Recognition of an ABC transporter domain by a helical minibinder

A surface that mixes exposed aromatic rings with charged side chains poses a double problem: a binder must cover the nonpolar patches without leaving the neighboring polar groups buried and unpaired. The target here, an ABC transporter domain-containing protein, presents such a surface to a minibinder of 73 residues. Every structure and every effect on binding described here comes from computation rather than experiment.

Target sequence: MLNCQFEYRQADFGLQVDLLTQEPVLGIVGASGSGKSSFFKCLAGLLQPQQGRIQLNQQTVFDSQQGIDVPVHQRNIAFIFQQACLFPHLNVLQNIGYAQRWKKSSTPKFASAYIVELLGLVSLLKRKVHQLSGGEAQRVAIARALLSSPDLLLLDEPTTGLDLQLRQQLLSFLNTIQQELAIPMLYITHHWEELEQLNAPQLHLAAGRLHYQD

Starting binder sequence: DEEEEDLKKIFEMFKKLNKRQINKLAWLLGAPDPVSEEDADEILSDLEEAIESPNKKETKEMLERLLKRVRRR

Backbone model:
């Protein structure tokens, strides 16, 4: 559950959010420069709103009146970027396991073998990054992110650069992840048809405000 | 080797990244932001190993894209 009422301003740009949702996957659609990235950064704690409140799964991570501003690393949010960022000289298994260096004292939510299986990576574990398709590389990045035990997954145009077949394949794996792991997802895309495949309602971000699109 | 020299030049650019850029690098590679100085050194040490990669052309292209994203605001 995501419960946000906040205002963020920077120079000539303003973002005014009033969002309460229990949707397991929610799509964010908007033109370039509409504030999609700023919205994600406010949720993650990378940008501080001037006023308001952000609650993730009933945990208040930001509240300007109570002086609450939870640091980025304590919000348990995982990011999936437009292009996978992997160590180019390490194989798939080595890249996925790299995230364990950052979680020194917590018990992982998910077994590595389980995540590898869900993302169809079992036969790819010894492959080098240059041997992967763009879709396979994104699945490796998602596996690494999930092993950080996130409470929320933020996906920023994750199908960018994929042909139709690879795009559909990635979306199928995201559906599987959503159903099996029950992690809430916020999904930024220019392609509303991807949200239909994810069975996700969409919000349109325009002039710094979110609106349901029907 | 020309491609090996290109990789060494790219790595020298990674060594010149400031703290904000190092944190962004770590974040792009799946680490929370910020990272400790020890973790930052480990990330750079792992990237330096890429110079010895047998697939130098592909490695160069990947590192160039990564460096470009880290430097972008």
């Amino acid at each position: 559950m995501l419960n946000c009422q906040f205002e963020y301003r920077q120079a000539d740009f303003g973002l005014q959010v009033d969002l309460l949702t229990q949707e397991p996957v929610l799509g964010i659609v908007g033109a370039s420069g509409s504030g999609k990235s700023s919205f994600f950064k406010c949720l993650a704690g990378l940008l501080q709103p001037q006023q308001g409140r952000i609650q993730l799964n009933q945990q208040t991570v930001f509240d300007s009146q109570q002086g609450i501003d939870v640091p980025v690393h304590q919000r348990n949010i995982a990011f999936i970027f437009q292009q996978a960022c992997l160590f180019p000289h390490l194989n798939v298994l080595q890249n996925i396991g790299y995230a364990q260096r950052w979680k020194k004292s917590s018990t992982p939510k998910f077994a590595s073998a389980y995540i590898v299986e869900l993302l169809g990576l079992v036969s790819l574990l010894k492959r080098k990054v240059h041997q992967l398709s763009g879709g396979e590389a994104q699945r490796v990045a998602i596996a690494r992110a999930l092993l950080s035990s996130p409470d929320l997954l933020l996906l920023d145009e994750p199908t960018t650069g994929l042909d139709l077949q690879l795009r559909q394949q990635l979306l199928s794996f995201l559906n599987t992840i959503q159903q099996e792991l029950a992690i809430p997802m916020l999904y930024i895309t220019h392609h509303w048809e991807e949200l239909e495949q994810l069975n996700a309602p969409q919000l349109h971000l325009a002039a710094g405000r979110l609106h349901y699109q029907d | 080797d020309e491609e090996e020299e290109d990789l060494k030049k790219i790595f020298e650019m990674f060594k010149k990244l400031n703290k904000r850029q190092i944190n962004k690098l770590a974040w792009l590679l799946g680490a929370p932001d910020p990272v400790s100085e020890e973790d930052a050194d480990e990330i750079l040490s792992d990237l330096e190993e890429a110079i010895e990669s047998p697939n130098k052309k592909e490695t160069k292209e990947m590192l160039e894209r990564l460096l470009k994203r880290v430097r972008r605001r």

In the starting model, the binder's second helix lays Trp27, Leu28 and Leu29 against a target surface that includes Phe79, Phe81 and Phe87. Its third helix faces target His89, Tyr98, Arg101 and Trp102, and its fourth runs past target Pro88, Cys85 and Phe81. All mutations are in the binder. Each candidate is built on and compared with the working design, the best sequence up to that point.

The first candidate combines leucine 29 to glutamine with leucine 63 to isoleucine, and predicted affinity is lower. In the working design, Leu29 rests against target Phe87 and Leu63 against target Pro88. The candidate has no reliable bound model. A polar amide is plausibly a poor partner for the phenyl ring, although altered branching at position 63 may also matter.

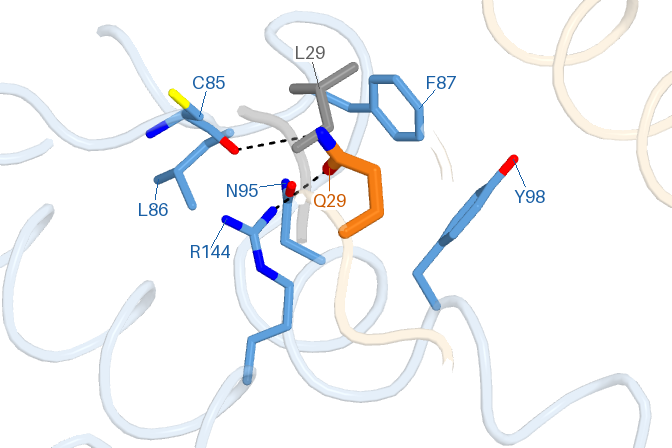
Leucine 29 to glutamine near target Phe87, Tyr98 and Arg144, with the old side chain gray, the new one orange and target residues blue. Each close-up shows one of several predicted models, with close polar atoms joined by dashes; a bond that most other predictions lack is treated as absent in the text.

Leucine 28 to glutamine, together with arginine 69 to lysine, is computed to be unfavorable. Both original residues cover target Phe81 and Cys85, and Arg69 also hydrogen-bonds to the backbone of target Gln83. The new geometry is uncertain, but either mutation could leave this shared patch less well covered.

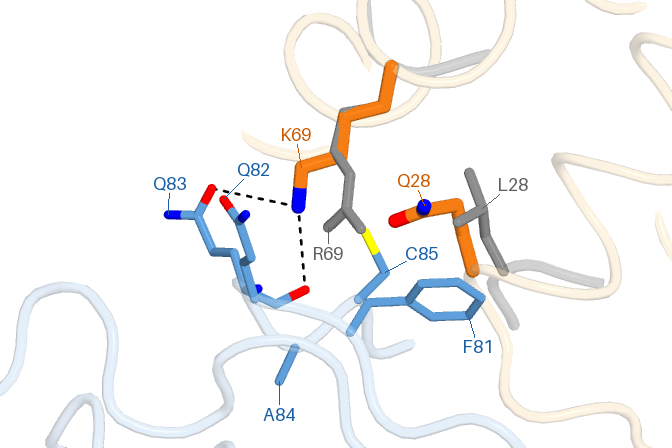
Leucine 28 to glutamine and arginine 69 to lysine beside target Phe81, Gln83 and Cys85.

Glycine 30 to arginine with leucine 47 to valine leaves predicted affinity about the same. Glycine only grazes target Arg144, whereas arginine lies against it and target Ala78 and Ala145. Meanwhile, the shorter valine nearly loses touch with target Phe87, and binder Glu42 gives up its salt bridge to target Arg101. Gains and losses may cancel, and neither mutation is kept.

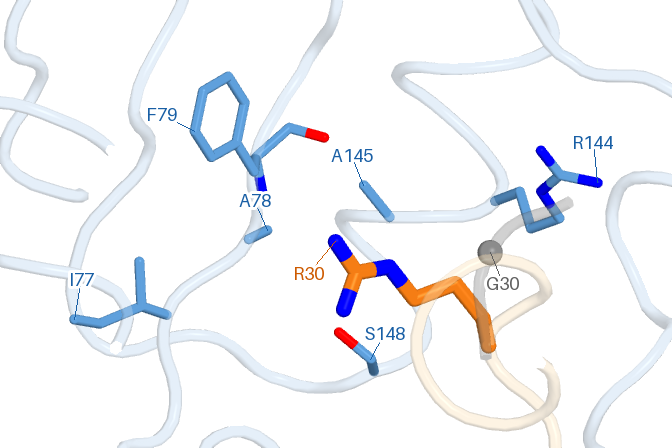
Glycine 30 to arginine near target Ala78, Arg144 and Ala145.

Isoleucine 43 to lysine plus glutamate 49 to asparagine is predicted to weaken binding. Ile43 sits against target Tyr98 and Trp102, while Glu49 only brushes target His89. The candidate cannot be placed with confidence. One possible cost is a positive charge introduced among aromatic rings and near target Arg101.

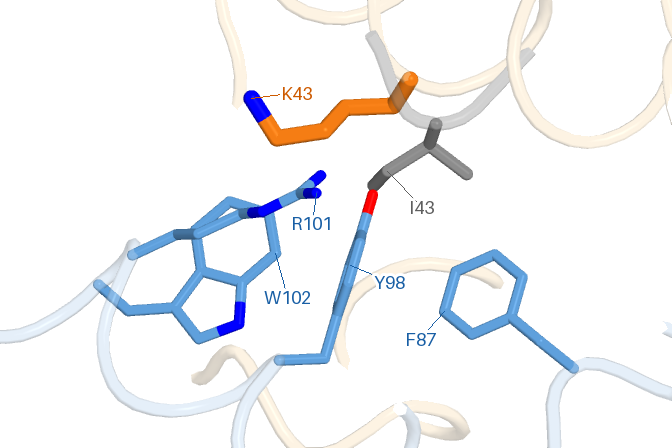
Isoleucine 43 to lysine, overlaid on the earlier pose, with target Tyr98, Arg101 and Trp102.

With proline 34 to glutamate and alanine 50 to leucine, the modelled interface improves. Glu34 lies against target His73, which proline scarcely reaches. Leu50 extends alanine's contact with target His89 to Phe87 and Pro88, and binder Val35 and Glu42 gain contacts with target Trp102. Broader coverage may outweigh the hydrogen bonds lost at target His89 and His130. Both mutations enter the working design.

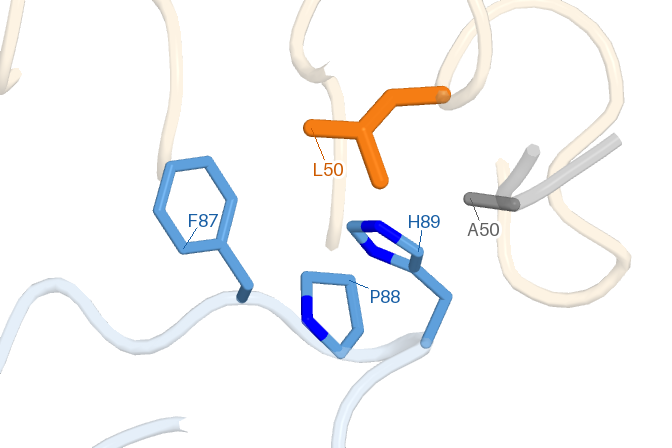
Alanine 50 to leucine beside target Phe87, Pro88 and His89.

Aspartate 33 to serine with asparagine 55 to leucine lowers predicted affinity. Asp33 hydrogen-bonds to target Ser105, but serine loses that bond and merely skims target His73. Position 55 has no persistent target contact in either form. The binder also shifts, with its Lys24 and Trp27 leaving target Leu46, which suggests that the loop contact helps set its orientation.

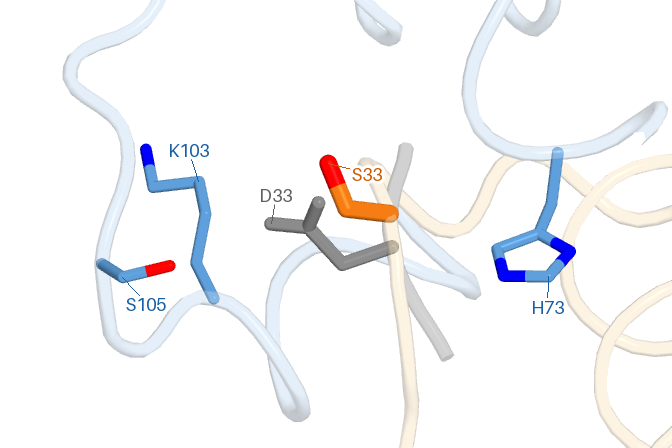
Aspartate 33 to serine near target His73, Lys103 and Ser105.

The next candidate carries leucine 28 to glutamate and proline 32 to tyrosine, and it is computed to be unfavorable. Leu28 contacts target Phe81, and Pro32 contacts target Ser148. No dependable structure shows their replacements. A carboxylate is costly to bury against a phenyl ring, and removing proline may loosen the loop, so either could be responsible.

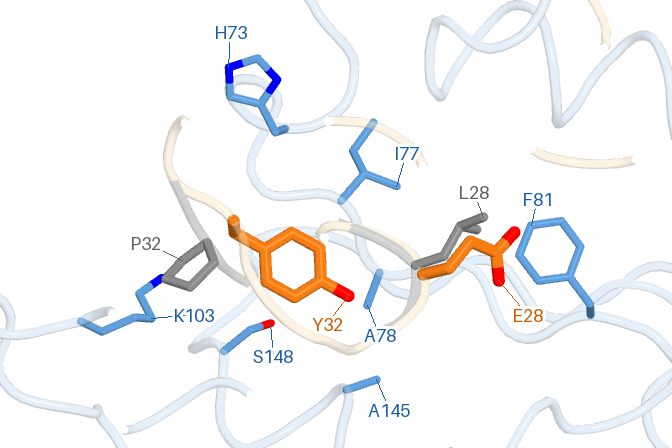
Leucine 28 to glutamate and proline 32 to tyrosine with target His73, Phe81 and Ser148.

On changing glutamate 34 to histidine and leucine 50 to tyrosine, the modelled interface deteriorates sharply. Glu34 meets target His73, and Leu50 fits against target Phe87, Pro88 and His89. Tyrosine may be too large for that space, but the candidate has no trustworthy pose, and the effect of the histidine cannot be separated.

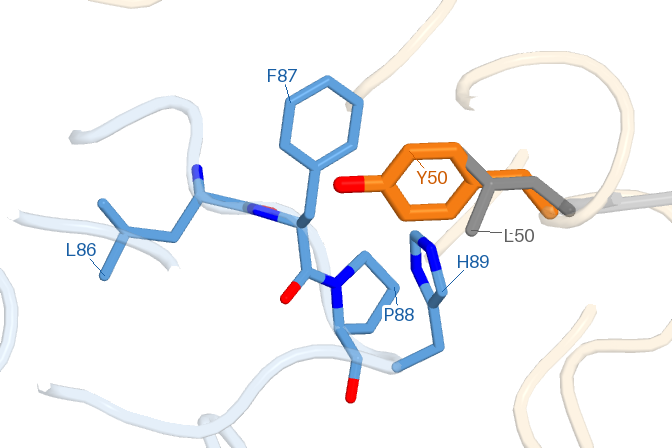
Leucine 50 to tyrosine, overlaid on the earlier pose, with target Phe87, Pro88 and His89.

Aspartate 46 to glutamate, made alone, is predicted to weaken binding. Both acids touch target Tyr98 and form a salt bridge with target Arg101, but only aspartate hydrogen-bonds to the tyrosine. The bond from binder Glu42 to target Trp102 also disappears. Since the charge is unchanged, the extra methylene probably carries the carboxylate out of the position where it serves both partners.

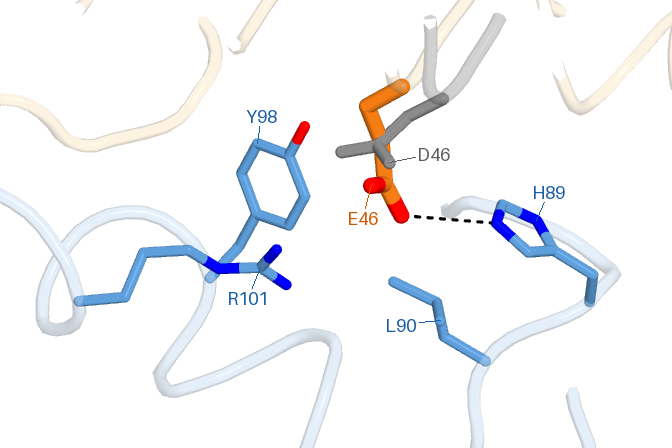
Aspartate 46 to glutamate among target His89, Tyr98 and Arg101.

Aspartate 33 to glutamate, also made alone, is predicted to strengthen binding. Glutamate retains the hydrogen bond to target Ser105, adds a bond to that residue's backbone, and lies along target Lys104 and Ser105. Here the extra methylene appears to supply useful reach, showing how the same conservative substitution can act oppositely at different positions. Glu33 is carried forward.

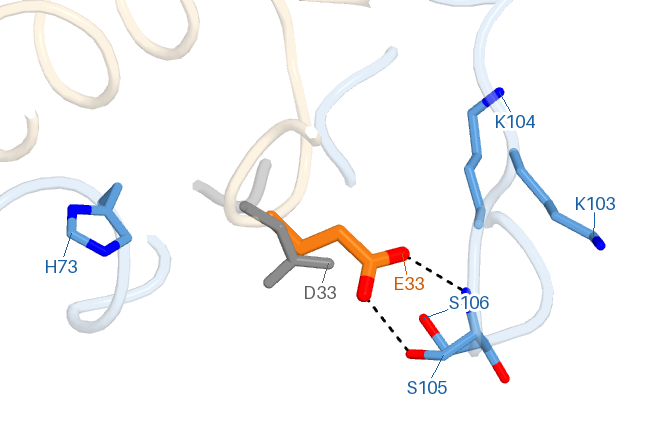
Aspartate 33 to glutamate beside target Lys104, Ser105 and Ser106.

With leucine 50 to alanine and arginine 69 to isoleucine, predicted affinity is much higher. Ile69 gives up arginine's hydrogen bond to target Gln83 but spans target Leu46 and Phe81, a natural setting for a hydrocarbon side chain. Ala50 keeps only the contact with target Pro88, while binder Asp46 gains contact with target Phe87 and a hydrogen bond to target His89. The smaller residue may let the helix settle differently, though the credit cannot be divided. Both mutations are retained.

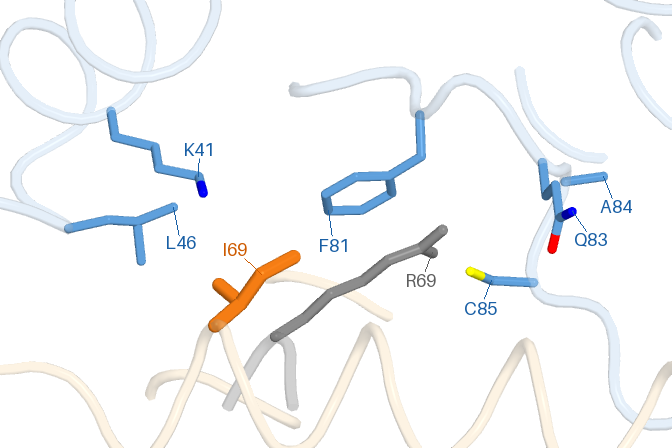
Arginine 69 to isoleucine near target Leu46, Phe81 and Gln83.

Leucine 29 to glutamate with isoleucine 43 to phenylalanine is computed to be strongly unfavorable. In the working design, Leu29 lies against target Phe87 and Tyr98, and Ile43 against target Trp102. The candidate's binding mode is unresolved. Burying a charge and crowding these rings are both plausible penalties.

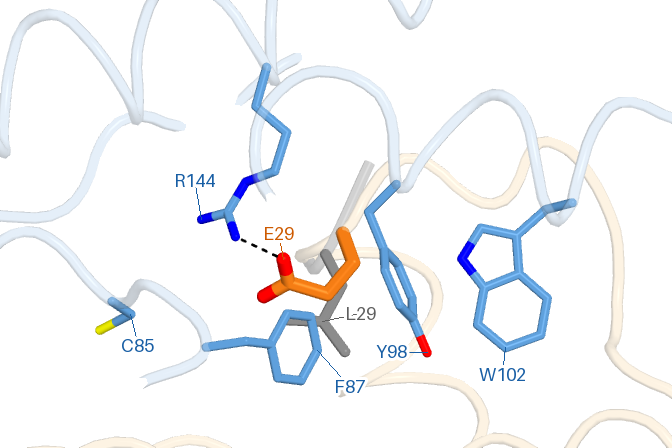
Leucine 29 to glutamate among target Phe87, Tyr98 and Trp102.

Glycine 30 to serine with glutamate 49 to glutamine gives a much lower predicted affinity. Gly30 lightly touches target Ala99, Gln100, Arg144 and Ser148, and Glu49 now leans on target His89. No reliable complex emerges, and the contacts do not explain so large a loss. Simple crowding at position 30 is doubtful, since an earlier candidate accommodates arginine there.

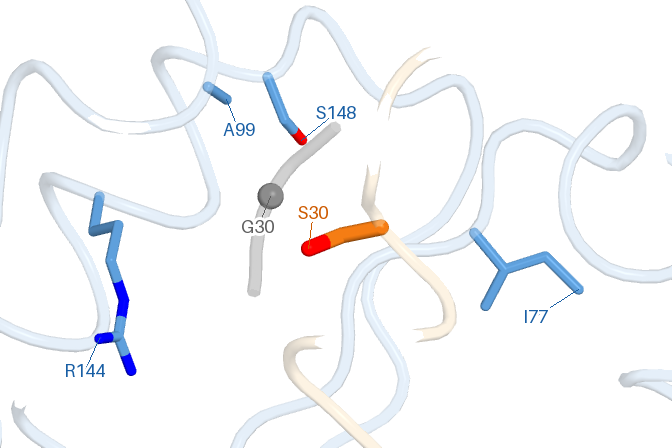
Glycine 30 to serine near target Ala99, Arg144 and Ser148.

Leucine 47 to isoleucine is computed to be favorable and joins the working design. Both isomers contact target Phe87, so the contacts alone do not account for the gain. Isoleucine may fit the ring more closely while retaining the reach that valine lacks.

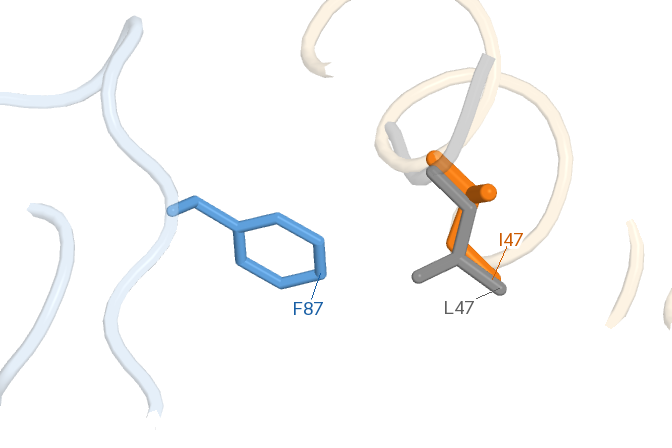
Leucine 47 to isoleucine beside target Phe87.

Isoleucine 43 to phenylalanine with arginine 72 to lysine is predicted to weaken binding greatly. Phe43 touches target Tyr98 as well as Trp102, but binder Ala31 loses target Trp102, and binder Pro32 moves off target Lys104 and Ser148, as though the ring displaces the loop. Lys72 loses arginine's hydrogen bond to target Tyr8 and its contact with target Leu47, yet remains near the like charge of target Lys41. Either change could dominate.

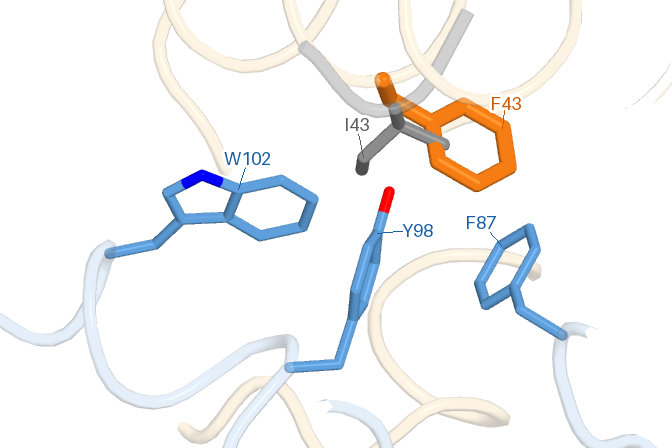
Isoleucine 43 to phenylalanine among target Phe87, Tyr98 and Trp102.

Glutamate 33 to leucine with isoleucine 69 to tyrosine is computed to be roughly neutral. Leu33 trades the hydrogen bonds to target Ser105 and Ser106 for contact with target Trp102. Tyr69 keeps target Leu46 and Phe81 and also reaches target Lys41 and Phe79. Added packing may offset lost polar interactions, and the working design stays as it is.

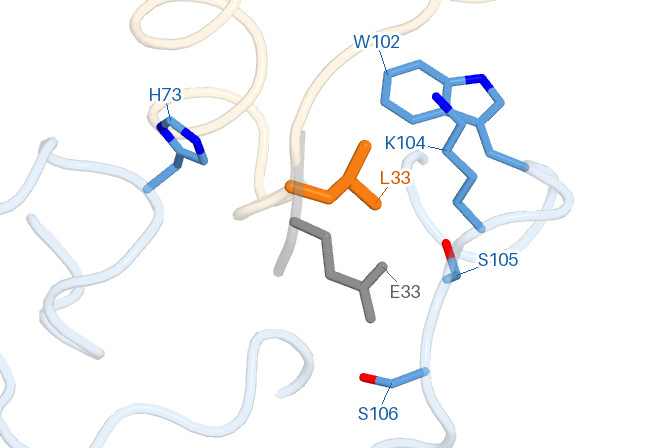
Glutamate 33 to leucine near target Trp102, Lys104, Ser105 and Ser106.

The best design overall differs from the start by Glu33, Glu34, Ile47 and Ile69. Its predicted affinity is much higher than that of the starting binder, and its interface is modelled with confidence.

Final binder sequence: DEEEEDLKKIFEMFKKLNKRQINKLAWLLGAPEEVSEEDADEILSDIEEAIESPNKKETKEMLERLLKIVRRR

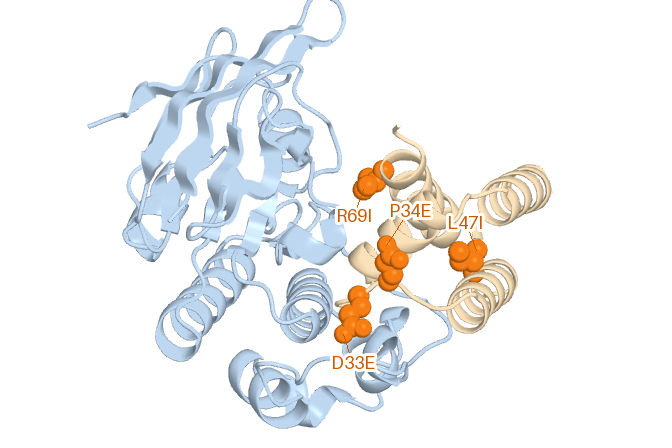
The whole final complex, with the target pale blue, the binder pale orange and side chains that differ from the start as orange spheres.

The predictions favor a binder with a nonpolar center. Trp27, which is never varied, lies among target Ala44, Leu46, Val72, His73 and Phe79. Leu28 and an uncharged, bulky residue at position 69 cover target Phe81, Leu29 and Ile47 cover target Phe87, and Ile43 meets target Trp102. Alanine suffices at position 50, beside target Pro88.

Around this center, the predictions favor polar side chains of the appropriate length: aspartate at 46 for target His89, Tyr98 and Arg101, and glutamate at 33 for the target loop around Ser105. Binder Glu34, Glu49 and Arg72 complete the rim at target His73, His89 and Tyr8, respectively. The models argue directly against lengthening Asp46. With less certainty, because the mutations come in pairs, they also disfavor polar or charged residues at 28 and 29, serine at 30 or 33, lysine or phenylalanine at 43, an amide at 49, tyrosine at 50, and lysine at 69 or 72.